Designing a nanobody against a Roseibacillus SpoVT-AbrB protein

The target is a SpoVT-AbrB domain-containing protein from Roseibacillus, possibly just one domain of it.

Target sequence: MGVPSQSLEGVADHKLDTKYRVAVPAAWRPASGQSVQLRLLRWKHLKVPVLRAMTHEAFEALIESIATNGDVPTGIRNAQKQAVYGESTSVTLNDQGKLTVPKRTAEDFGFEAGGAVHLIGRGRAFDLVSPAHMEELREKEREILESLYDSVDFG

Starting nanobody: QVQLVESGGGSVQAGGSLRLSCAASGNTPKIDIAGWFRQGPGKEREGVASISRSLGLTYYTDSVKGRFTISQDNAKNTIYLQMNSLKPEDTAMYFCAGLSLDDDGDTFVPTPVYWGRGTQVTVSS

Modelled complex:
């Protein structure tokens, strides 16, 4: 119930309405069609600010992976978990496929009511990205595509 | 047992066209960037084209720009290379590769995660 069975992929372009809600692609919604709570993390991809949305199950898996990483001292693991909890909040994806973003969080990440929101699939999560940050992501990925051959060691 | 499998190679006269496909078999890890590389007779392996799977951005080396087109079909988990106006110097073994990007990005050196075994393209004059 509630968890998509397929990997979240692709890009969607939608708008943030006056109640700070954004449509989520139908393929990324719970198969049940019922309302669900998601964890929304203040995050980064390629050092660009993004809001990362994931299911409760995916969030618990993230926390567990930090908690059980034997290569990291226990004190540091505890600090990492506290940071992830502190950068997250619970948000509603309603039965009409609209995700509510807290107003302060939306404003902090450059979203405006009536403005564009880019949604990027990330496998077990998706990112909400402002127009300005989307331009920055595209620029960084283009640089990687252009430099790929210089950074691959052919032996 | 994940492998990338290329297909669509063959022999063609100069000026002709071929379409290469690259599909993942088995359990496929997340691949953010996919690309084509080639190695001609007696030459080093070189890049040809690449694509950002999530954003759809593309890049081409100068020698193929305007003649080759990289594309993808996410439903089939497949990338393609459409090769038009082929020249004898395009003769090579063509390889597909894939890699993942780091979320944090503080220090990132992209490396292919997976390589295909290659498919031969031969262009006669």
């Amino acid at each position: 119930m509630g968890v998509p069975s397929q990997s979240l992929e692709g890009v969607a372009d939608h708008k943030l309405d006056t109640k700070y809600r954004v449509a989520v692609p139908a393929a990324w919604r719970p198969a049940s069609g019922q309302s669900v709570q998601l964890r929304l993390l203040r995050w980064k991809h390629l050092k660009v600010p993004v809001l990362r949305a994931m299911t409760h199950e995916a969030f618990e898996a993230l926390i567990e992976s930090i908690a059980t990483n034997g290569d990291v001292p226990t004190g540091i693991r505890n600090a990492q978990k506290q940071a992830v909890y502190g950068e997250s909040t619970s948000v509603t994806l309603n039965d009409q496929g609209k995700l509510t973003v807290p107003k302060r969080t939306a404003e902090d990440f450059g979203f405006e009511a009536g403005g564009a929101v880019h949604l990027i699939g990330r496998g077990r999560a998706f990112d909400l990205v402002s127009p300005a940050h989307m331009e920055e992501l595209r620029e960084k990925e283009r640089e990687i595509l252009e430099s790929l051959y210089d950074s691959v060691d052919f032996g | 047992q994940v492998q990338l499998v290329e297909s669509g190679g063959g022999s063609v006269q100069a000026g002709g066209s071929l379409r290469l496909s690259c599909a993942a078999s088995g359990n496929t890890p997340k691949i953010d960037i996919a690309g084509w590389f080639r190695q001609g007779p007696g030459k080093e392996r070189e890049g040809v084209a690449s694509i950002s799977r999530s954003l759809g951005l593309t890049y081409y080396t100068d020698s193929v720009k305007g003649r080759f087109t990289i594309s993808q079909d996410n439903a089939k988990n497949t990338i393609y290379l459409q090769m038009n106006s082929l020249k004898p110097e395009d003769t090579a073994m063509y390889f597909c590769a894939g890699l993942s990007l780091d979320d944090d990005g503080d220090t990132f050196v992209p490396t292919p995660v997976y390589w295909g075994r290659g498919t031969q393209v031969t262009v006669s004059s």

The site combines a helical stretch, target M134 to Y149, with nearby strands and loops, including target W43 to K47, I120 to R122 and V152 to G155. Numbering is sequential along each chain, without an antibody scheme. All structures and binding effects here come from computation, not experiment. Each mutant is built on and compared with the reference, the best design so far.

1. What does D to F at position 32, in CDR1, do? Result: It is predicted to destabilize the complex. Binder D32 has no lasting contact with the target, and the mutant cannot be placed reliably, so contacts leave the loss unexplained.

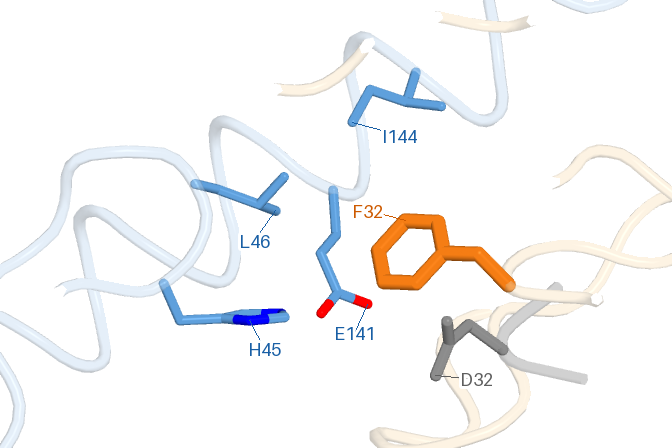
D to F at position 32 near target H45, L46, E141 and I144, with the old side chain gray, the new one orange and target residues blue. Only one of the repeated predictions is pictured each time, with dashes for its possible hydrogen bonds; the discussion ignores those that don't recur across predictions.

2. How does G to L at position 35, also in CDR1, fare? Result: Computed binding goes up, and this mutant becomes the reference. Glycine makes no steady contact, whereas leucine rests against target L148. Filling space beside a hydrophobic helix residue probably outweighs the contacts lost elsewhere, including binder F37's with that same leucine.

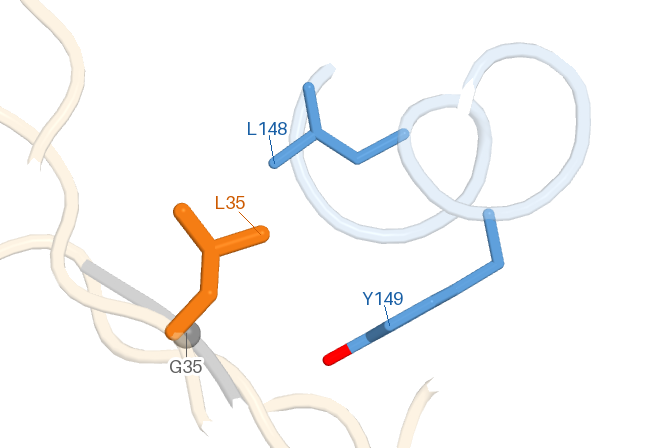
G to L at position 35, with target L148 and Y149.

3. What follows from L to R at position 99 with D to N at position 103, both in CDR3? Result: The pair is predicted to be very damaging. Binder L99 lies against target L148, while binder D103 hydrogen-bonds to target W43, H45 and L46 and forms a salt bridge with target R52. The mutant has no dependable placement. Either charging a hydrophobic contact or removing the salt bridge could be responsible.

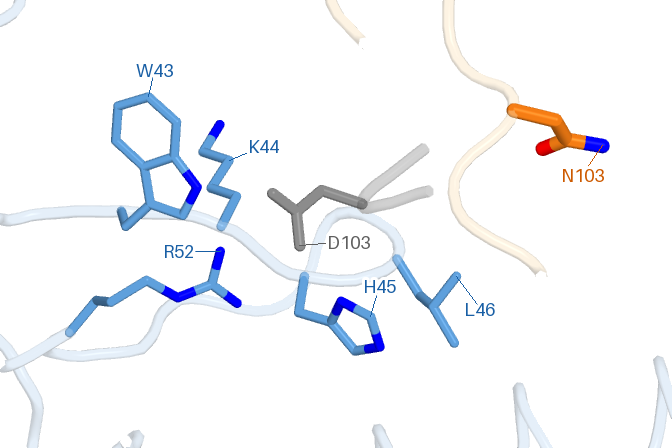
D to N at position 103, laid onto the earlier design's pose, with target W43, H45, L46 and R52.

4. What about I to F at position 33, in CDR1, with S to Q at position 54, in CDR2? Result: The mutant scores above the reference and takes its place. The phenylalanine keeps isoleucine's contacts with target L145 and L148 and extends to E141 and I144. The glutamine retains serine's hydrogen bond to target R122 and also reaches the G121 backbone. Both longer reaches could help, and this mutant cannot separate them.

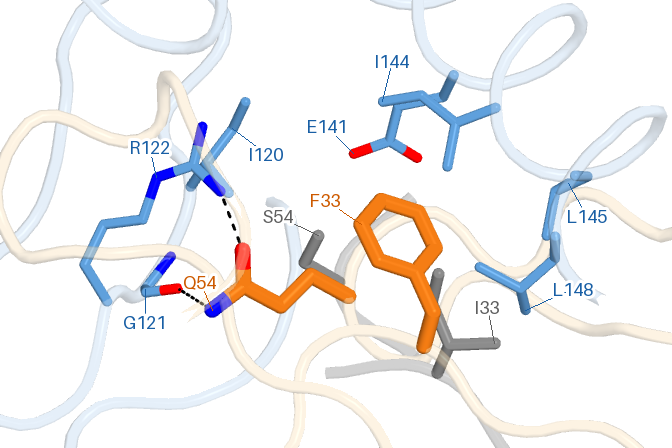
I to F at position 33 and S to Q at position 54, with target G121, R122, E141, I144, L145 and L148.

5. How do L to V at position 57, in CDR2, and P to L at position 110, in CDR3, work together? Result: They are predicted to stabilize the complex, and both are carried forward. Binder L57 contacts only target R138, while the smaller valine also meets E141, R142 and L145, perhaps by sitting closer to the helix. Binder L110 grazes target I144, L148 and V152, where proline had no regular contact. Neither replacement can claim the gain alone.

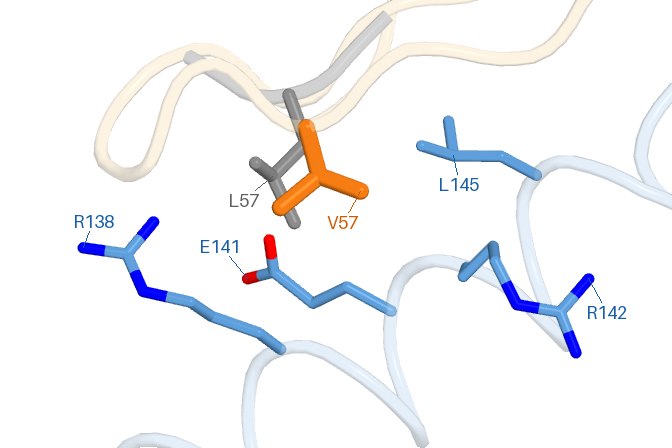
L to V at position 57, with target R138, E141, R142 and L145.

6. What happens with Q to R at position 54 and L to Y at position 55, in CDR2? Result: Computed binding goes down sharply. The arginine keeps the bond to the target G121 backbone but brings positive charge close to target R122. The tyrosine retains leucine's contacts with target M134, L137 and E141 and bonds to R122, but the backbone hydrogen bond to target R138 disappears. Charge repulsion or the bulkier ring may be the cost.

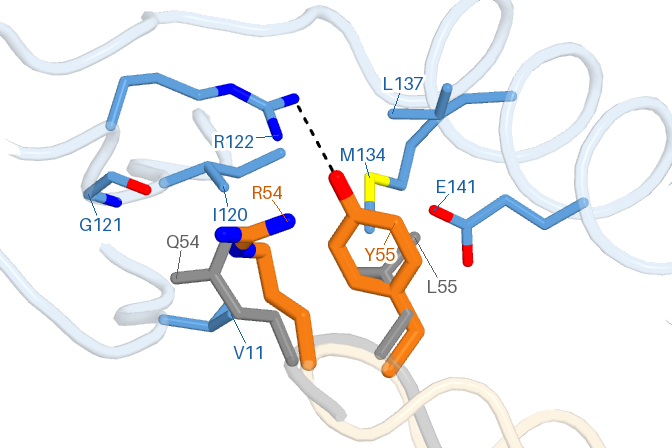
Q to R at position 54 and L to Y at position 55, with target G121, R122, M134, L137 and E141.

7. What is the effect of I to F at position 51 with L to N at position 55, both in CDR2? Result: The mutant is far less likely to bind, by the model. Either residue at position 51 only brushes target L145. The asparagine hydrogen-bonds to target E141 but gives up leucine's contacts with M134, L137 and R138, suggesting that a polar group suits this largely hydrophobic patch poorly.

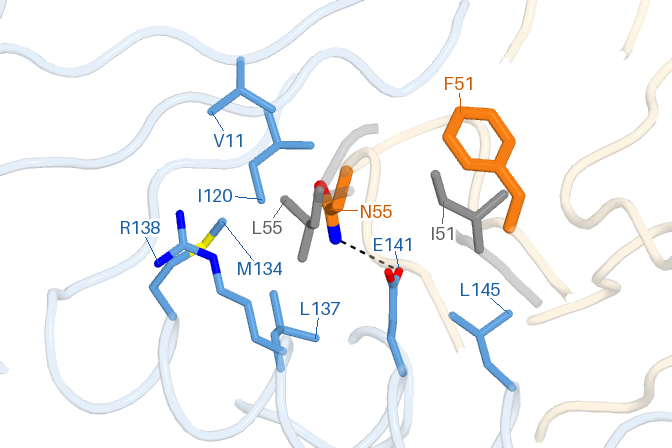
I to F at position 51 and L to N at position 55, with target M134, L137, R138, E141 and L145.

8. Where does L to V at position 55, with F to N at position 108 in CDR3, lead? Result: It scores far below the reference. Valine still meets target M134, R138 and E141 but falls short of L137. At position 108, asparagine keeps phenylalanine's contact with target L46 and loses I144. Both replacements reduce hydrophobic coverage, so either may contribute.

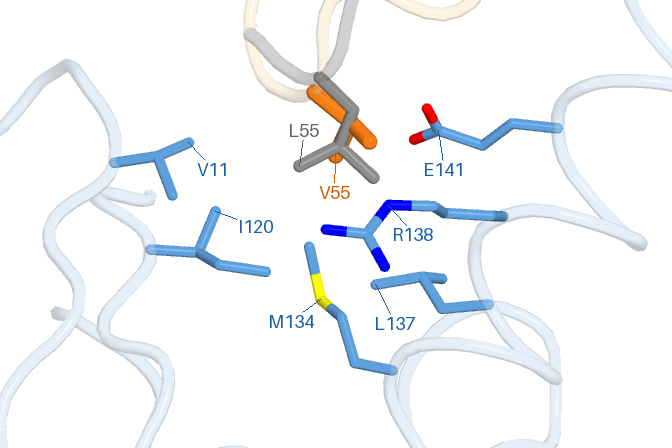
L to V at position 55, with target M134, L137, R138 and E141.

9. And L to N at position 55 with D to E at position 104, in CDR3? Result: A large destabilization is predicted. The asparagine hydrogen-bonds to target E141 and keeps the M134 and R138 contacts, but again misses L137. Binder E104 loses aspartate's faint contact with target W43. Two large losses sharing N55 point toward that replacement, although it is never tested alone.

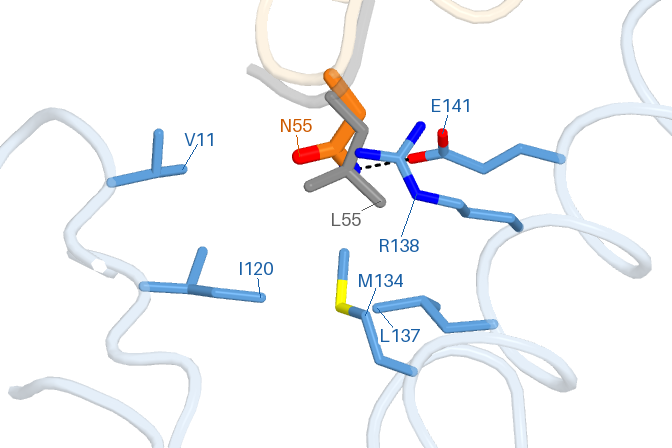
L to N at position 55, with target M134, L137, R138 and E141.

10. What does S to N at position 52, in CDR2, change? Result: Computed binding falls steeply. Binder S52 hydrogen-bonds to target E141, and with asparagine the model finds no trustworthy arrangement of the complex. Asparagine can also donate hydrogen bonds, so the spot may require serine's small size and particular geometry.

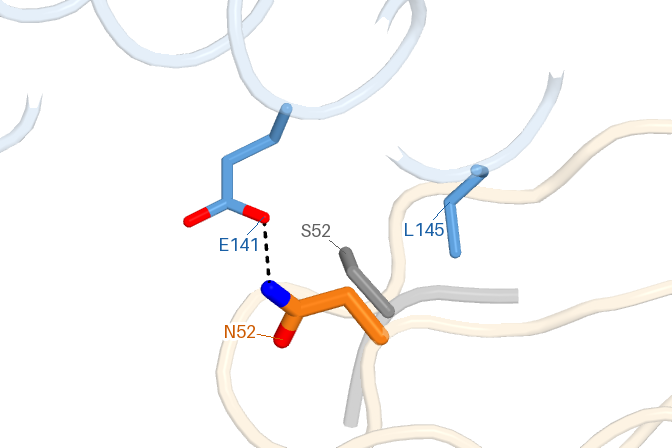
S to N at position 52, with target E141 and L145.

11. How does the complex respond to K to L at position 30, in CDR1? Result: The replacement is predicted to be tolerated, scoring about level with the reference, which stays. Neither side chain holds a steady contact with the target, which probably explains why removing the charge matters so little.

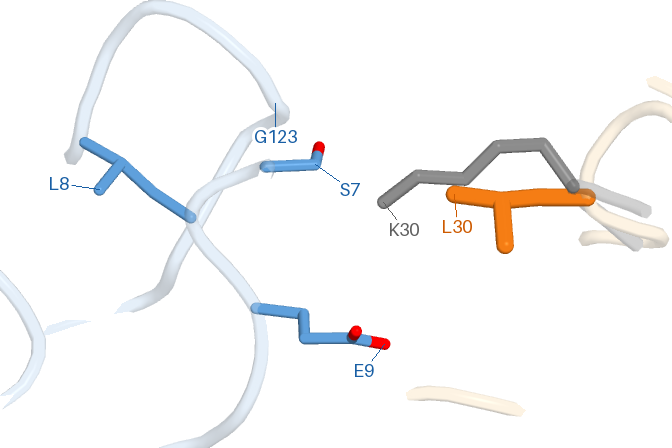
K to L at position 30, with target S7, L8, E9 and G123.

12. What comes of S to K at position 52 with D to S at position 106, in CDR3? Result: The model makes this mutant much less likely to bind. Binder S52's bond to target E141 and binder D106's light contact with target K47 give way to an uncertain placement. Lysine could in principle pair with glutamate, but may be too long to fit here. The second replacement may also contribute.

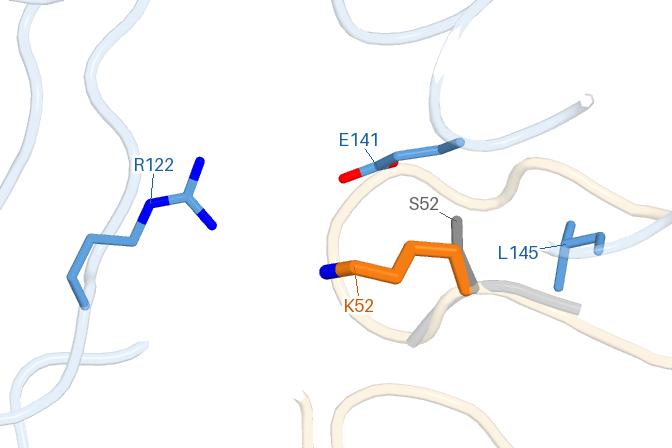
S to K at position 52, with target R122, E141 and L145.

13. What of S to Y at position 52 with L to F at position 99? Result: Together they are predicted to be highly damaging. Tyrosine leans on target E141 and L145 but lacks serine's hydrogen bond, and binder F33 and L55 lose target E141 and L137, respectively. Binder F99 keeps leucine's contacts with target L148 and V152 and adds S151. Crowding at position 52 would fit all the replacements tried there, though F99 is not cleared.

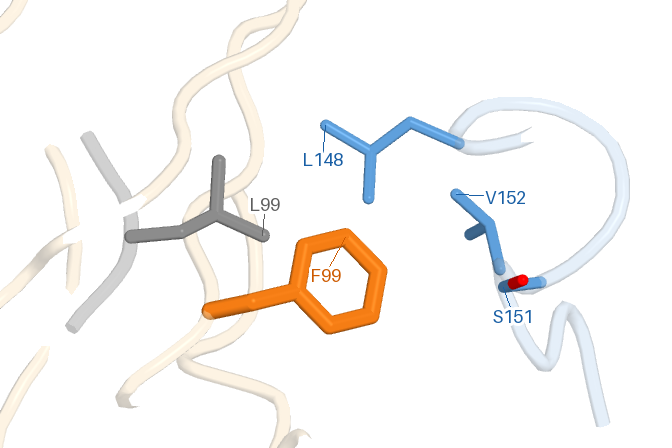
L to F at position 99, with target L148, S151 and V152.

14. How does D to Y at position 103 do alongside D to E at position 106? Result: The mutant scores below the reference. Like aspartate, the tyrosine contacts target H45 and bonds to the L46 backbone, and it adds a bond to the K47 backbone. Position 106 still just skims target K47. Binder R45 loses its hydrogen bond to target Y149, but the contacts give no clear explanation.

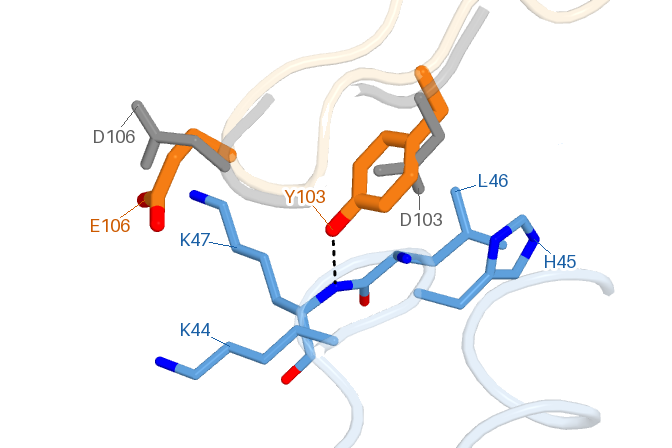
D to Y at position 103 and D to E at position 106, with target K44, H45, L46 and K47.

15. What if Q to S at position 54 restores the starting residue? Result: Computed binding is essentially unchanged, and the reference keeps Q54. Serine trades the hydrogen bonds with target G121 and R122 for one with E141. This suggests that F33 supplied more of the gain in mutant 4, although the background has since changed.

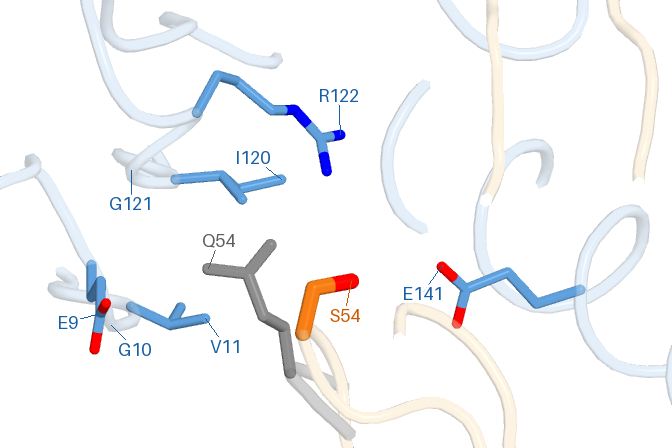
Q to S at position 54, with target G121, R122 and E141.

16. What does D to Y at position 103 do by itself? Result: Computed binding goes down. Aspartate's contact with target H45 and bond to the L46 backbone give way to glancing contacts with K44 and L46. Tyrosine scores lower in both mutants despite differing contacts, so a small acidic residue may better suit this positively charged stretch.

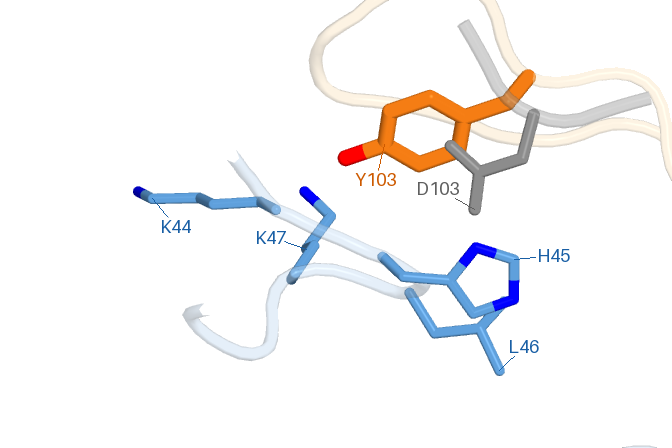
D to Y at position 103, with target K44, H45, L46 and K47.

The best design is mutant 5, which carries F33, L35, Q54, V57 and L110. It scores far above the starting nanobody, and its interface is predicted with confidence.

Final sequence: QVQLVESGGGSVQAGGSLRLSCAASGNTPKIDFALWFRQGPGKEREGVASISRQLGVTYYTDSVKGRFTISQDNAKNTIYLQMNSLKPEDTAMYFCAGLSLDDDGDTFVLTPVYWGRGTQVTVSS

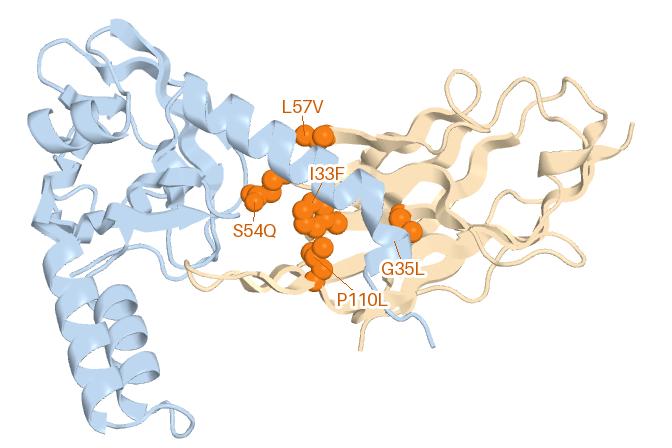
The final complex, with the target pale blue, the binder pale orange and side chains that differ from the start as orange spheres.

The predictions favor hydrophobic coverage of the target helix: binder F33 over I144 and L145, L35 over L148 and Y149, L55 over M134 and L137, and V57 between R138 and L145. Binder F37, L99 and F108 extend that coverage to target F154, V152 and L46. Among polar contacts, the model favors a small serine at position 52 for target E141 and aspartate at position 103 beside target H45 and L46. Position 54 accepts glutamine or serine, and position 30 lysine or leucine.

The predictions argue against larger residues at position 52, phenylalanine at 32 and tyrosine at 103. On the weaker evidence of paired replacements, they also discourage giving up L55 or F108, or placing arginine at 54 or 99.